Target, a DUF861 domain-containing protein from a Methylococcales bacterium: MSKITIEHNPSEERLNELGVSSWEIWEKEISKFPIDFDETECAYVLDGEILVTPKGEEPVRIVAGDLVSFHAGLDSQWEVVKPLRKHYSYAFPNGI

Starting design, an 84-residue minibinder: KKELSEEEVERRAEELLERFGEKLTANVESYQEAVESFYGHRREIRPEMKDVDATSRRKVLNLAYELYMEQAMEMLRRRGLLPQ

Predicted structure:
């Protein structure tokens, strides 16, 4: 099963139901770095573009408007292609 | 699991930087190397906070990164290693 789940352009109603506006914010400059997840992170991308490559798998492209679950156990290489601003939350241990 | 106050997050982030800052910058000669050094050593700099919630742990690491990068960029500027 994929360690990354993406919902493209969810409705405003869905984002409100999930409480995304109250989630934390993280910003990241253009850069490359490894990230592993010991707990599932749900994120909503407000701006930017990243490529996330799970170890041994093909890169996954994530852009503004994407609601993403980075499931626990993901070990990945990140490339921030355009400066990133995103919400994140750990309130959904099984993802969204 | 325990949620950390903003003050506790700040204290723990500063402690990580005190312990690891020199190791993290030791062979760094560029912005990209500074970034990779922090994340490449994340197991060593990730706080052992098994009883602390994931959001608080992330906040500690986020702040530690910002403080570290501030120092790393200043070091690189003083050494003339940042591009124009």
């Amino acid at each position: 099963m994929s360690k990354i789940t993406i919902e493209h352009n969810p409705s405003e109603e869905r984002l409100n139901e999930l409480g995304v506006s109250s989630w934390e914010i993280w910003e990241k400059e253009i850069s490359k770095f490894p990230i592993d997840f010991d707990e599932t992170e749900c994120a909503y991308v407000l701006d930017g573009e990243i490529l996330v490559t799970p170890k041994g798998e093909e890169p996954v492209r994530i852009v503004a408007g994407d609601l993403v679950s980075f499931h626990a156990g993901l070990d990945s290489q990140w490339e921030v292609v355009k400066p990133l601003r995103k919400h994140y939350s750990y309130a959904f241990p099984n993802g969204i | 699991k325990k949620e950390l106050s903003e003050e506790e997050v700040e204290r723990r982030a500063e402690e990580l930087l005190e312990r690891f800052g020199e190791k993290l910058t030791a062979n760094v000669e560029s912005y990209q190397e500074a970034v990779e050094s922090f994340y490449g050593h994340r197991r060593e700099i990730r706080p052992e906070m098994k009883d602390v919630d994931a959001t608080s742990r992330r906040k500690v690491l986020n702040l530690a990164y910002e403080l570290y990068m501030e120092q790393a960029m200043e070091m690189l500027r003083r050494r003339g290693l940042l591009p124009q």

The site comprised target strands bearing Glu24, Trp26, Lys28, Ser31 to Pro34, Asp36, Glu41 and Tyr88, along with loop residues including Asp38, Glu39 and Tyr90. The binder faced it with helices 2 and 3. All structures and binding effects were computed, and none was tested experimentally.

## Trial 1: positions 32 and 65

Mutating glutamine 32 to arginine and tyrosine 65 to leucine sharply reduced predicted binding. On helix 2, Gln32 had hydrogen-bonded to the backbone of target Lys32; on helix 3, Tyr65 had packed against and hydrogen-bonded to target Lys28. The variant had no reliable pose, and neither mutation could be blamed individually. The starting design remained the template, the best design so far.

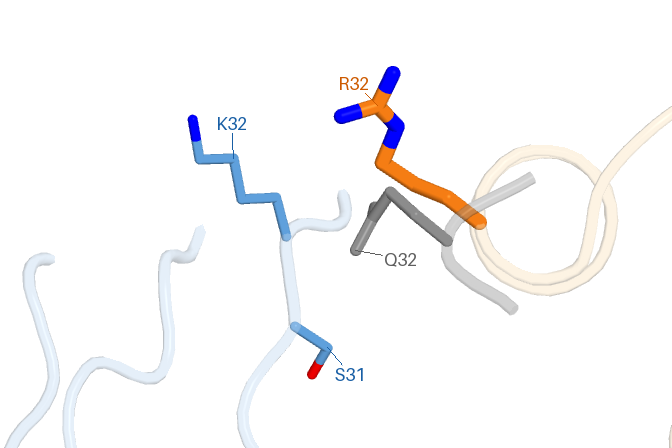
Glutamine 32 to arginine near target Ser31 and Lys32, with the old side chain gray, the new one orange and target residues blue. The close-ups each come from a single predicted structure, whose polar contacts are dashed; only those that persist from model to model count as bonds in the text.

## Trial 2: position 54

Upon mutation of alanine 54 to tryptophan, the complex was predicted to form far less readily. Ala54, on helix 3, had rested against target Tyr90. The variant could not be placed with confidence, suggesting too little room for a large ring.

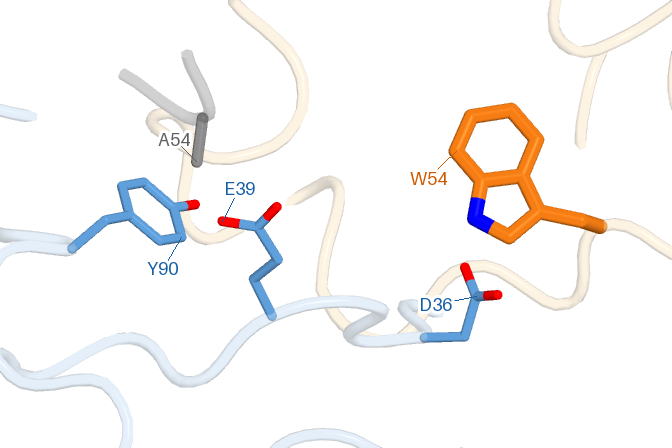
Alanine 54 to tryptophan, overlaid on the earlier pose, near target Asp36, Glu39 and Tyr90.

## Trial 3: position 58

With arginine 58 changed to tyrosine, predicted affinity worsened greatly. Arg58, on helix 3, had packed against target Trp26, Tyr88 and Tyr90, hydrogen-bonded to Tyr90 and formed a salt bridge with Glu41, while lying near the like charge of Lys86. Tyr58 kept only the Tyr90 packing and added a hydrogen bond to target Asp38. A rigid ring probably fitted this aromatic patch less well than a flexible chain.

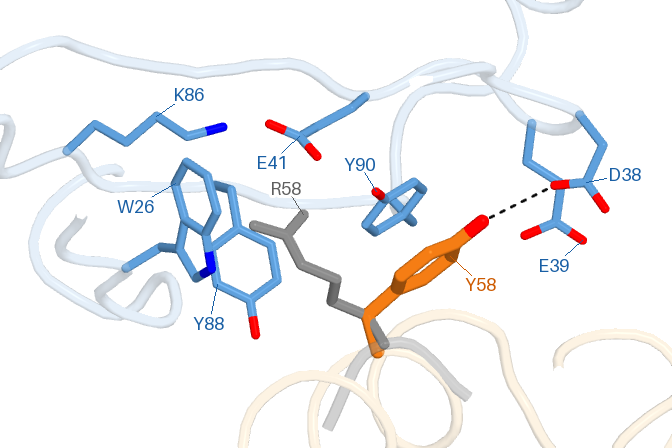
Arginine 58 to tyrosine near target Trp26, Asp38, Glu41, Tyr88 and Tyr90.

## Trial 4: position 59

For the lysine 59 to arginine variant, computed affinity improved. Both side chains packed against target Glu24 from helix 3 and formed a salt bridge with it, though arginine's broader charged group may pair better with the carboxylate. Binder Tyr39 also gained a hydrogen bond to target Lys28. This variant became the template.

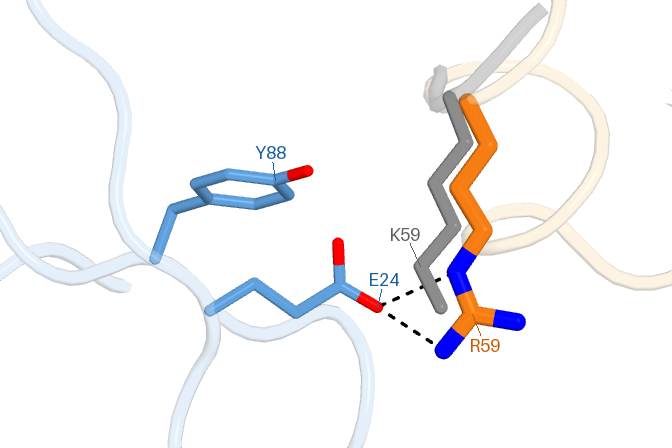
Lysine 59 to arginine near target Glu24 and Tyr88.

## Trial 5: position 58

Against the target, the arginine 58 to glutamine form was predicted to perform on a par with the template, which was retained. Gln58 lost target Trp26 and Glu41 but kept the packing on both tyrosines and the hydrogen bond to Tyr90. Relief of repulsion from target Lys86 may have offset the lost salt bridge.

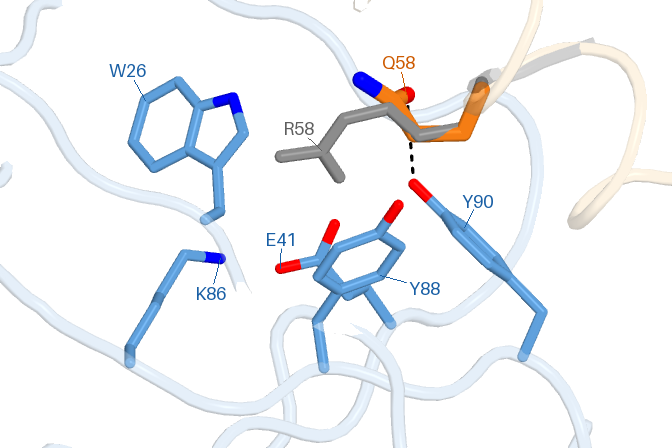
Arginine 58 to glutamine near target Trp26, Glu41, Lys86, Tyr88 and Tyr90.

## Trial 6: positions 46 and 59

Changing arginine 46 to lysine and arginine 59 to proline cut predicted binding severely and left no dependable pose. The arginines had formed salt bridges with target Asp36 and Glu24, respectively. Lysine keeps the charge, whereas proline removes it and tends to break helices, making proline the likelier, though unproven, cause.

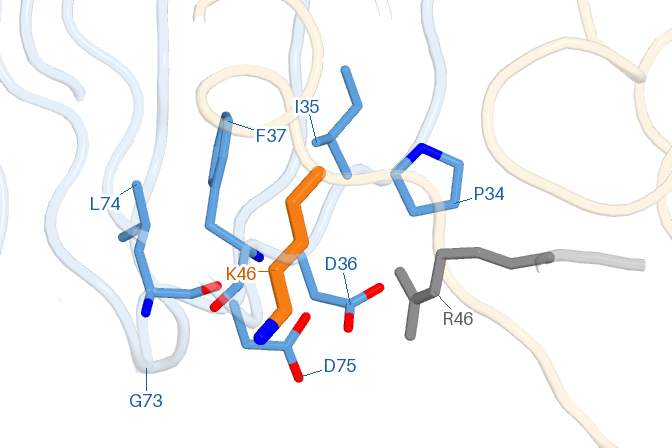
Arginine 46 to lysine, overlaid on the earlier pose, near target Pro34, Asp36 and Asp75.

## Trial 7: positions 39 and 58

Upon mutation of tyrosine 39 to methionine and arginine 58 to tyrosine, the modeled complex formed much less readily. On helix 2, Tyr39 had hydrogen-bonded to target Lys28 and packed against Lys28, Phe33 and Pro34; Met39 touched only Phe33 and Ile35. Tyr58 again traded target Trp26, Glu41 and Tyr88 for Asp38. Since Tyr58 alone had been damaging, methionine's share was unclear.

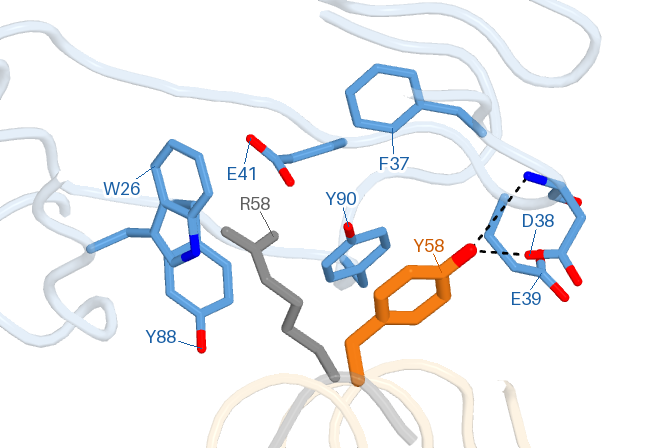
Arginine 58 to tyrosine near target Trp26, Asp38, Glu39, Tyr88 and Tyr90.

## Trial 8: positions 42 and 82

With arginine 42 changed to alanine and leucine 82 to isoleucine, predicted affinity improved. Arg42, on helix 2, had packed against target Pro34 and Asp36 and formed salt bridges with Asp36 and Asp75. Ala42 made no lasting contact, nor did either residue at loop position 82. Binder Arg43 gained packing on target Pro34 and Asp36, so thinning a cluster of arginines may have helped, although neither mutation was tested alone. Both entered the template.

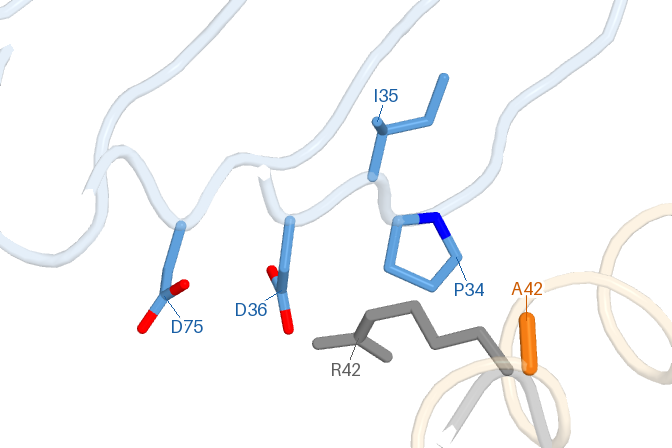
Arginine 42 to alanine near target Pro34, Asp36 and Asp75.

## Trial 9: positions 6 and 58

For the variant combining glutamate 6 to proline with arginine 58 to glutamine, computed affinity held steady, and the template stood. Position 6, in helix 1, made no persistent target contact with either residue. Gln58 again preserved the contacts with target Tyr88 and Tyr90.

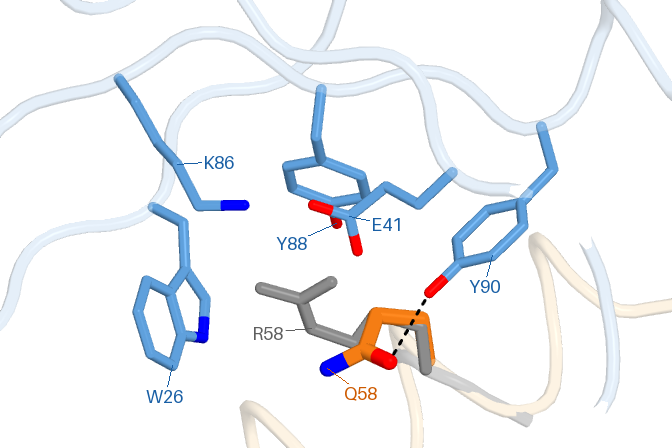
Arginine 58 to glutamine beside target Trp26, Glu41, Tyr88 and Tyr90.

## Trial 10: position 2

The lysine 2 to arginine form was predicted to match the template and was not adopted. Neither side chain at this loop position engaged the target steadily. Binder Arg43 lost its packing on target Pro34 and Asp36 without evident cost, which argued against that packing explaining the earlier gain.

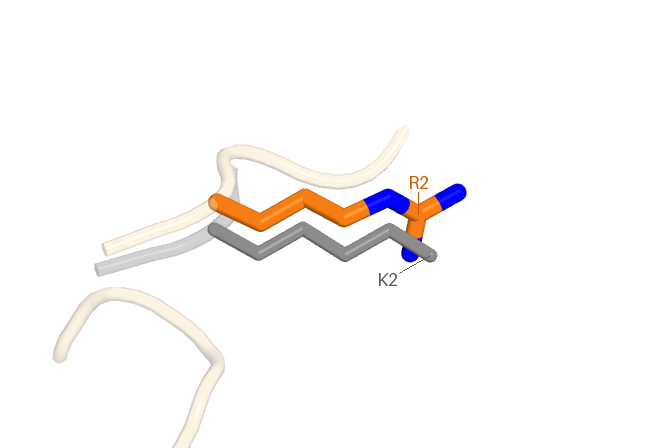
Lysine 2 to arginine, with no target residue close enough to draw.

## Trial 11: position 58

Mutating arginine 58 to glutamine, alone on the updated template, left predicted binding essentially as it was. Gln58 once more held both target tyrosines without Trp26 or Glu41, suggesting that a positive charge was optional here. The template kept Arg58.

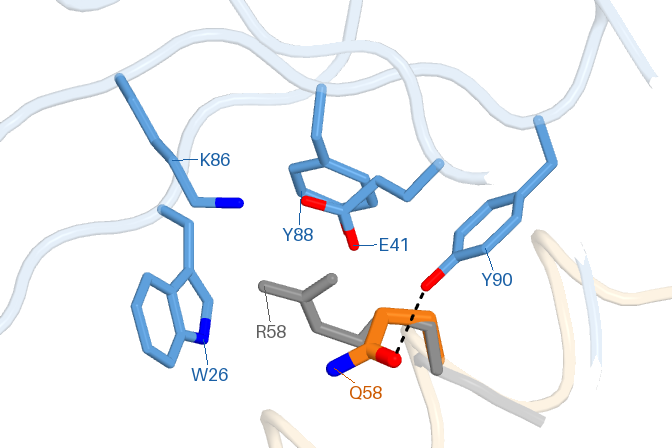
Arginine 58 to glutamine among target Trp26, Glu41, Lys86, Tyr88 and Tyr90.

## Trial 12: positions 36 and 57

Upon mutation of glutamate 36 to tyrosine and arginine 57 to isoleucine, the complex was predicted to form far less readily, with no credible pose. Glu36, on helix 2, had only grazed target Lys32 and Gln77, while Arg57, on helix 3, had formed a salt bridge with target Glu39. Added bulk, the lost charge pair or both could have been responsible.

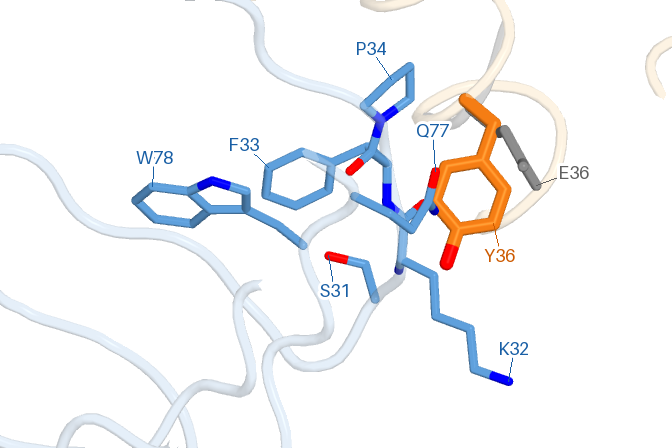
Glutamate 36 to tyrosine, overlaid on the earlier pose, near target Lys32, Phe33 and Gln77.

## Trial 13: position 12

With arginine 12 changed to isoleucine, predicted affinity worsened. Neither residue at this helix 1 position held a target contact. Binder Arg58 lost its packing on target Trp26, and Arg43 its packing on Pro34, but similar losses were tolerated elsewhere, so the contacts did not explain the decline.

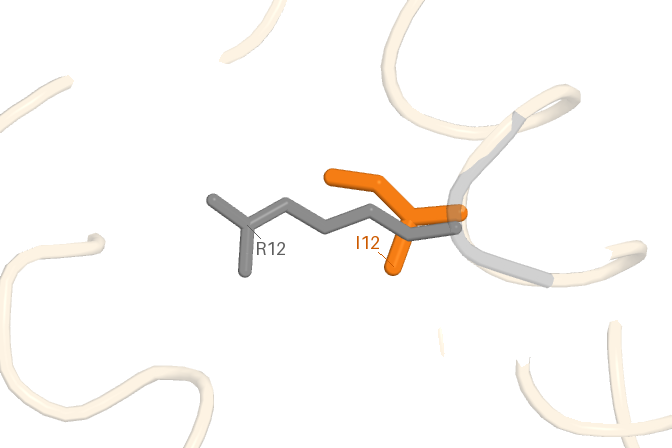
Arginine 12 to isoleucine, with no target residue near enough to show.

## Trial 14: position 39

For the tyrosine 39 to histidine variant, computed affinity was about level, and the template was unchanged. His39 reproduced the hydrogen bond to target Lys28 and the packing on Lys28, Phe33 and Pro34. A smaller polar ring apparently sufficed.

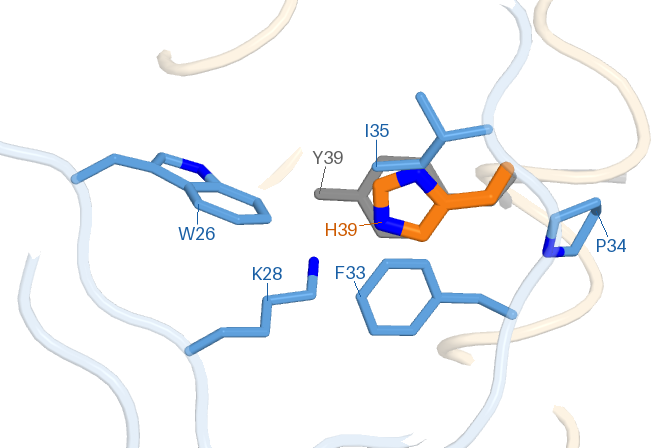
Tyrosine 39 to histidine near target Lys28, Phe33 and Pro34.

## Trial 15: position 59

Against the target, the arginine 59 to tyrosine form was predicted to perform worse than the template. Tyr59 still packed against target Glu24, but a hydrogen bond replaced the salt bridge. This acidic residue seemed to prefer a positively charged partner.

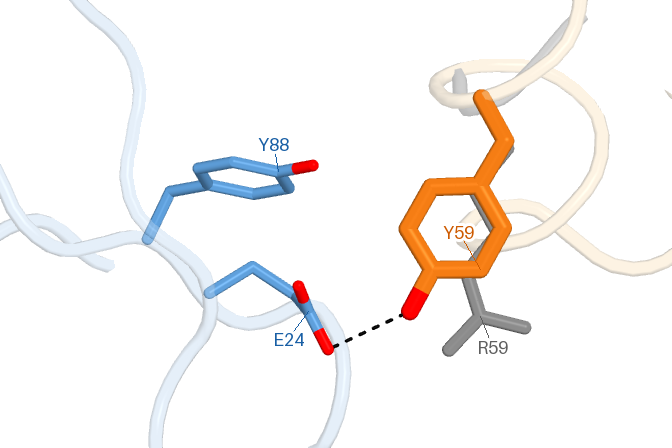
Arginine 59 to tyrosine near target Glu24 and Tyr88.

## Trial 16: positions 40 and 46

Changing glycine 40 to leucine and arginine 46 to tyrosine, both on helix 2, had little effect on predicted binding. Leu40 packed against target Pro34, which glycine had scarcely reached. Tyr46 kept the packing on target Asp38 but lost the Asp36 salt bridge, and binder Arg58 lost target Trp26 and Glu41. Gains and losses may have canceled; neither mutation was kept.

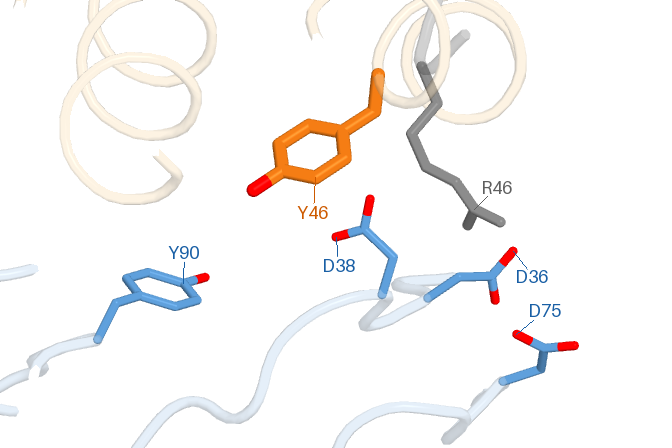
Arginine 46 to tyrosine near target Asp36, Asp38 and Tyr90.

## Trial 17: positions 31 and 62

Upon mutation of tyrosine 31 to phenylalanine and asparagine 62 to leucine, the modeled complex formed far less readily and had no trustworthy pose. Tyr31, on helix 2, had only brushed target Glu29 to Ser31 in the template. Asn62, on helix 3, had hydrogen-bonded to target Tyr88. Leucine cannot make that bond, a plausible cause, but the two effects were not separated.

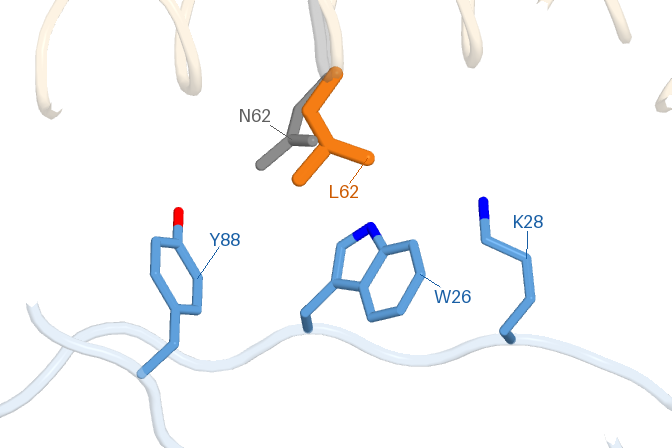
Asparagine 62 to leucine, overlaid on the earlier pose, near target Trp26, Lys28 and Tyr88.

## Final design and target preferences

The best design came from trial 8 and carried lysine 59 to arginine, arginine 42 to alanine and leucine 82 to isoleucine. It had a confidently modeled interface and was predicted to bind far better than the starting design.

Final sequence: KKELSEEEVERRAEELLERFGEKLTANVESYQEAVESFYGHAREIRPEMKDVDATSRRRVLNLAYELYMEQAMEMLRRRGLIPQ

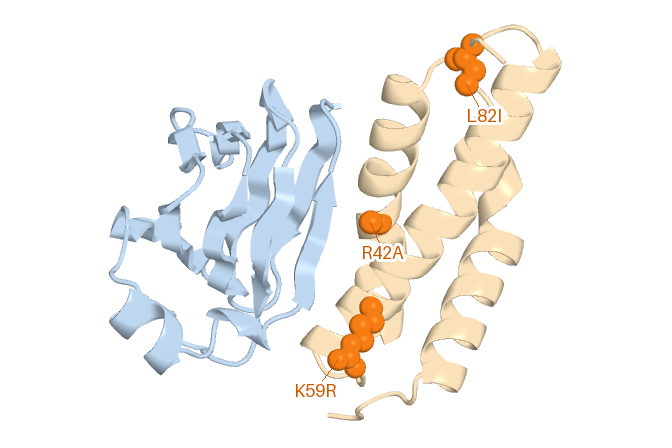
The final complex, with the target pale blue, the binder pale orange and side chains that differ from the start as orange spheres.

On binder helix 3, the predictions favored arginine at 59 against target Glu24, a small residue at 54 beside Tyr90, and arginine or glutamine at 58 against Tyr88 and Tyr90. On helix 2, they favored tyrosine or histidine at 39 against target Lys28, Phe33 and Pro34. Alanine at 42 was favored together with isoleucine at 82, and the salt bridge from 46 appeared dispensable alongside leucine at 40.

The predictions argued against tryptophan at binder position 54, tyrosine at 58 or 59, and isoleucine at 12. They also favored keeping binder Gln32, Arg57, Asn62 and Tyr65, which met target Lys32, Glu39, Tyr88 and Lys28, respectively, and avoiding proline at 59, although that evidence came only from paired mutations.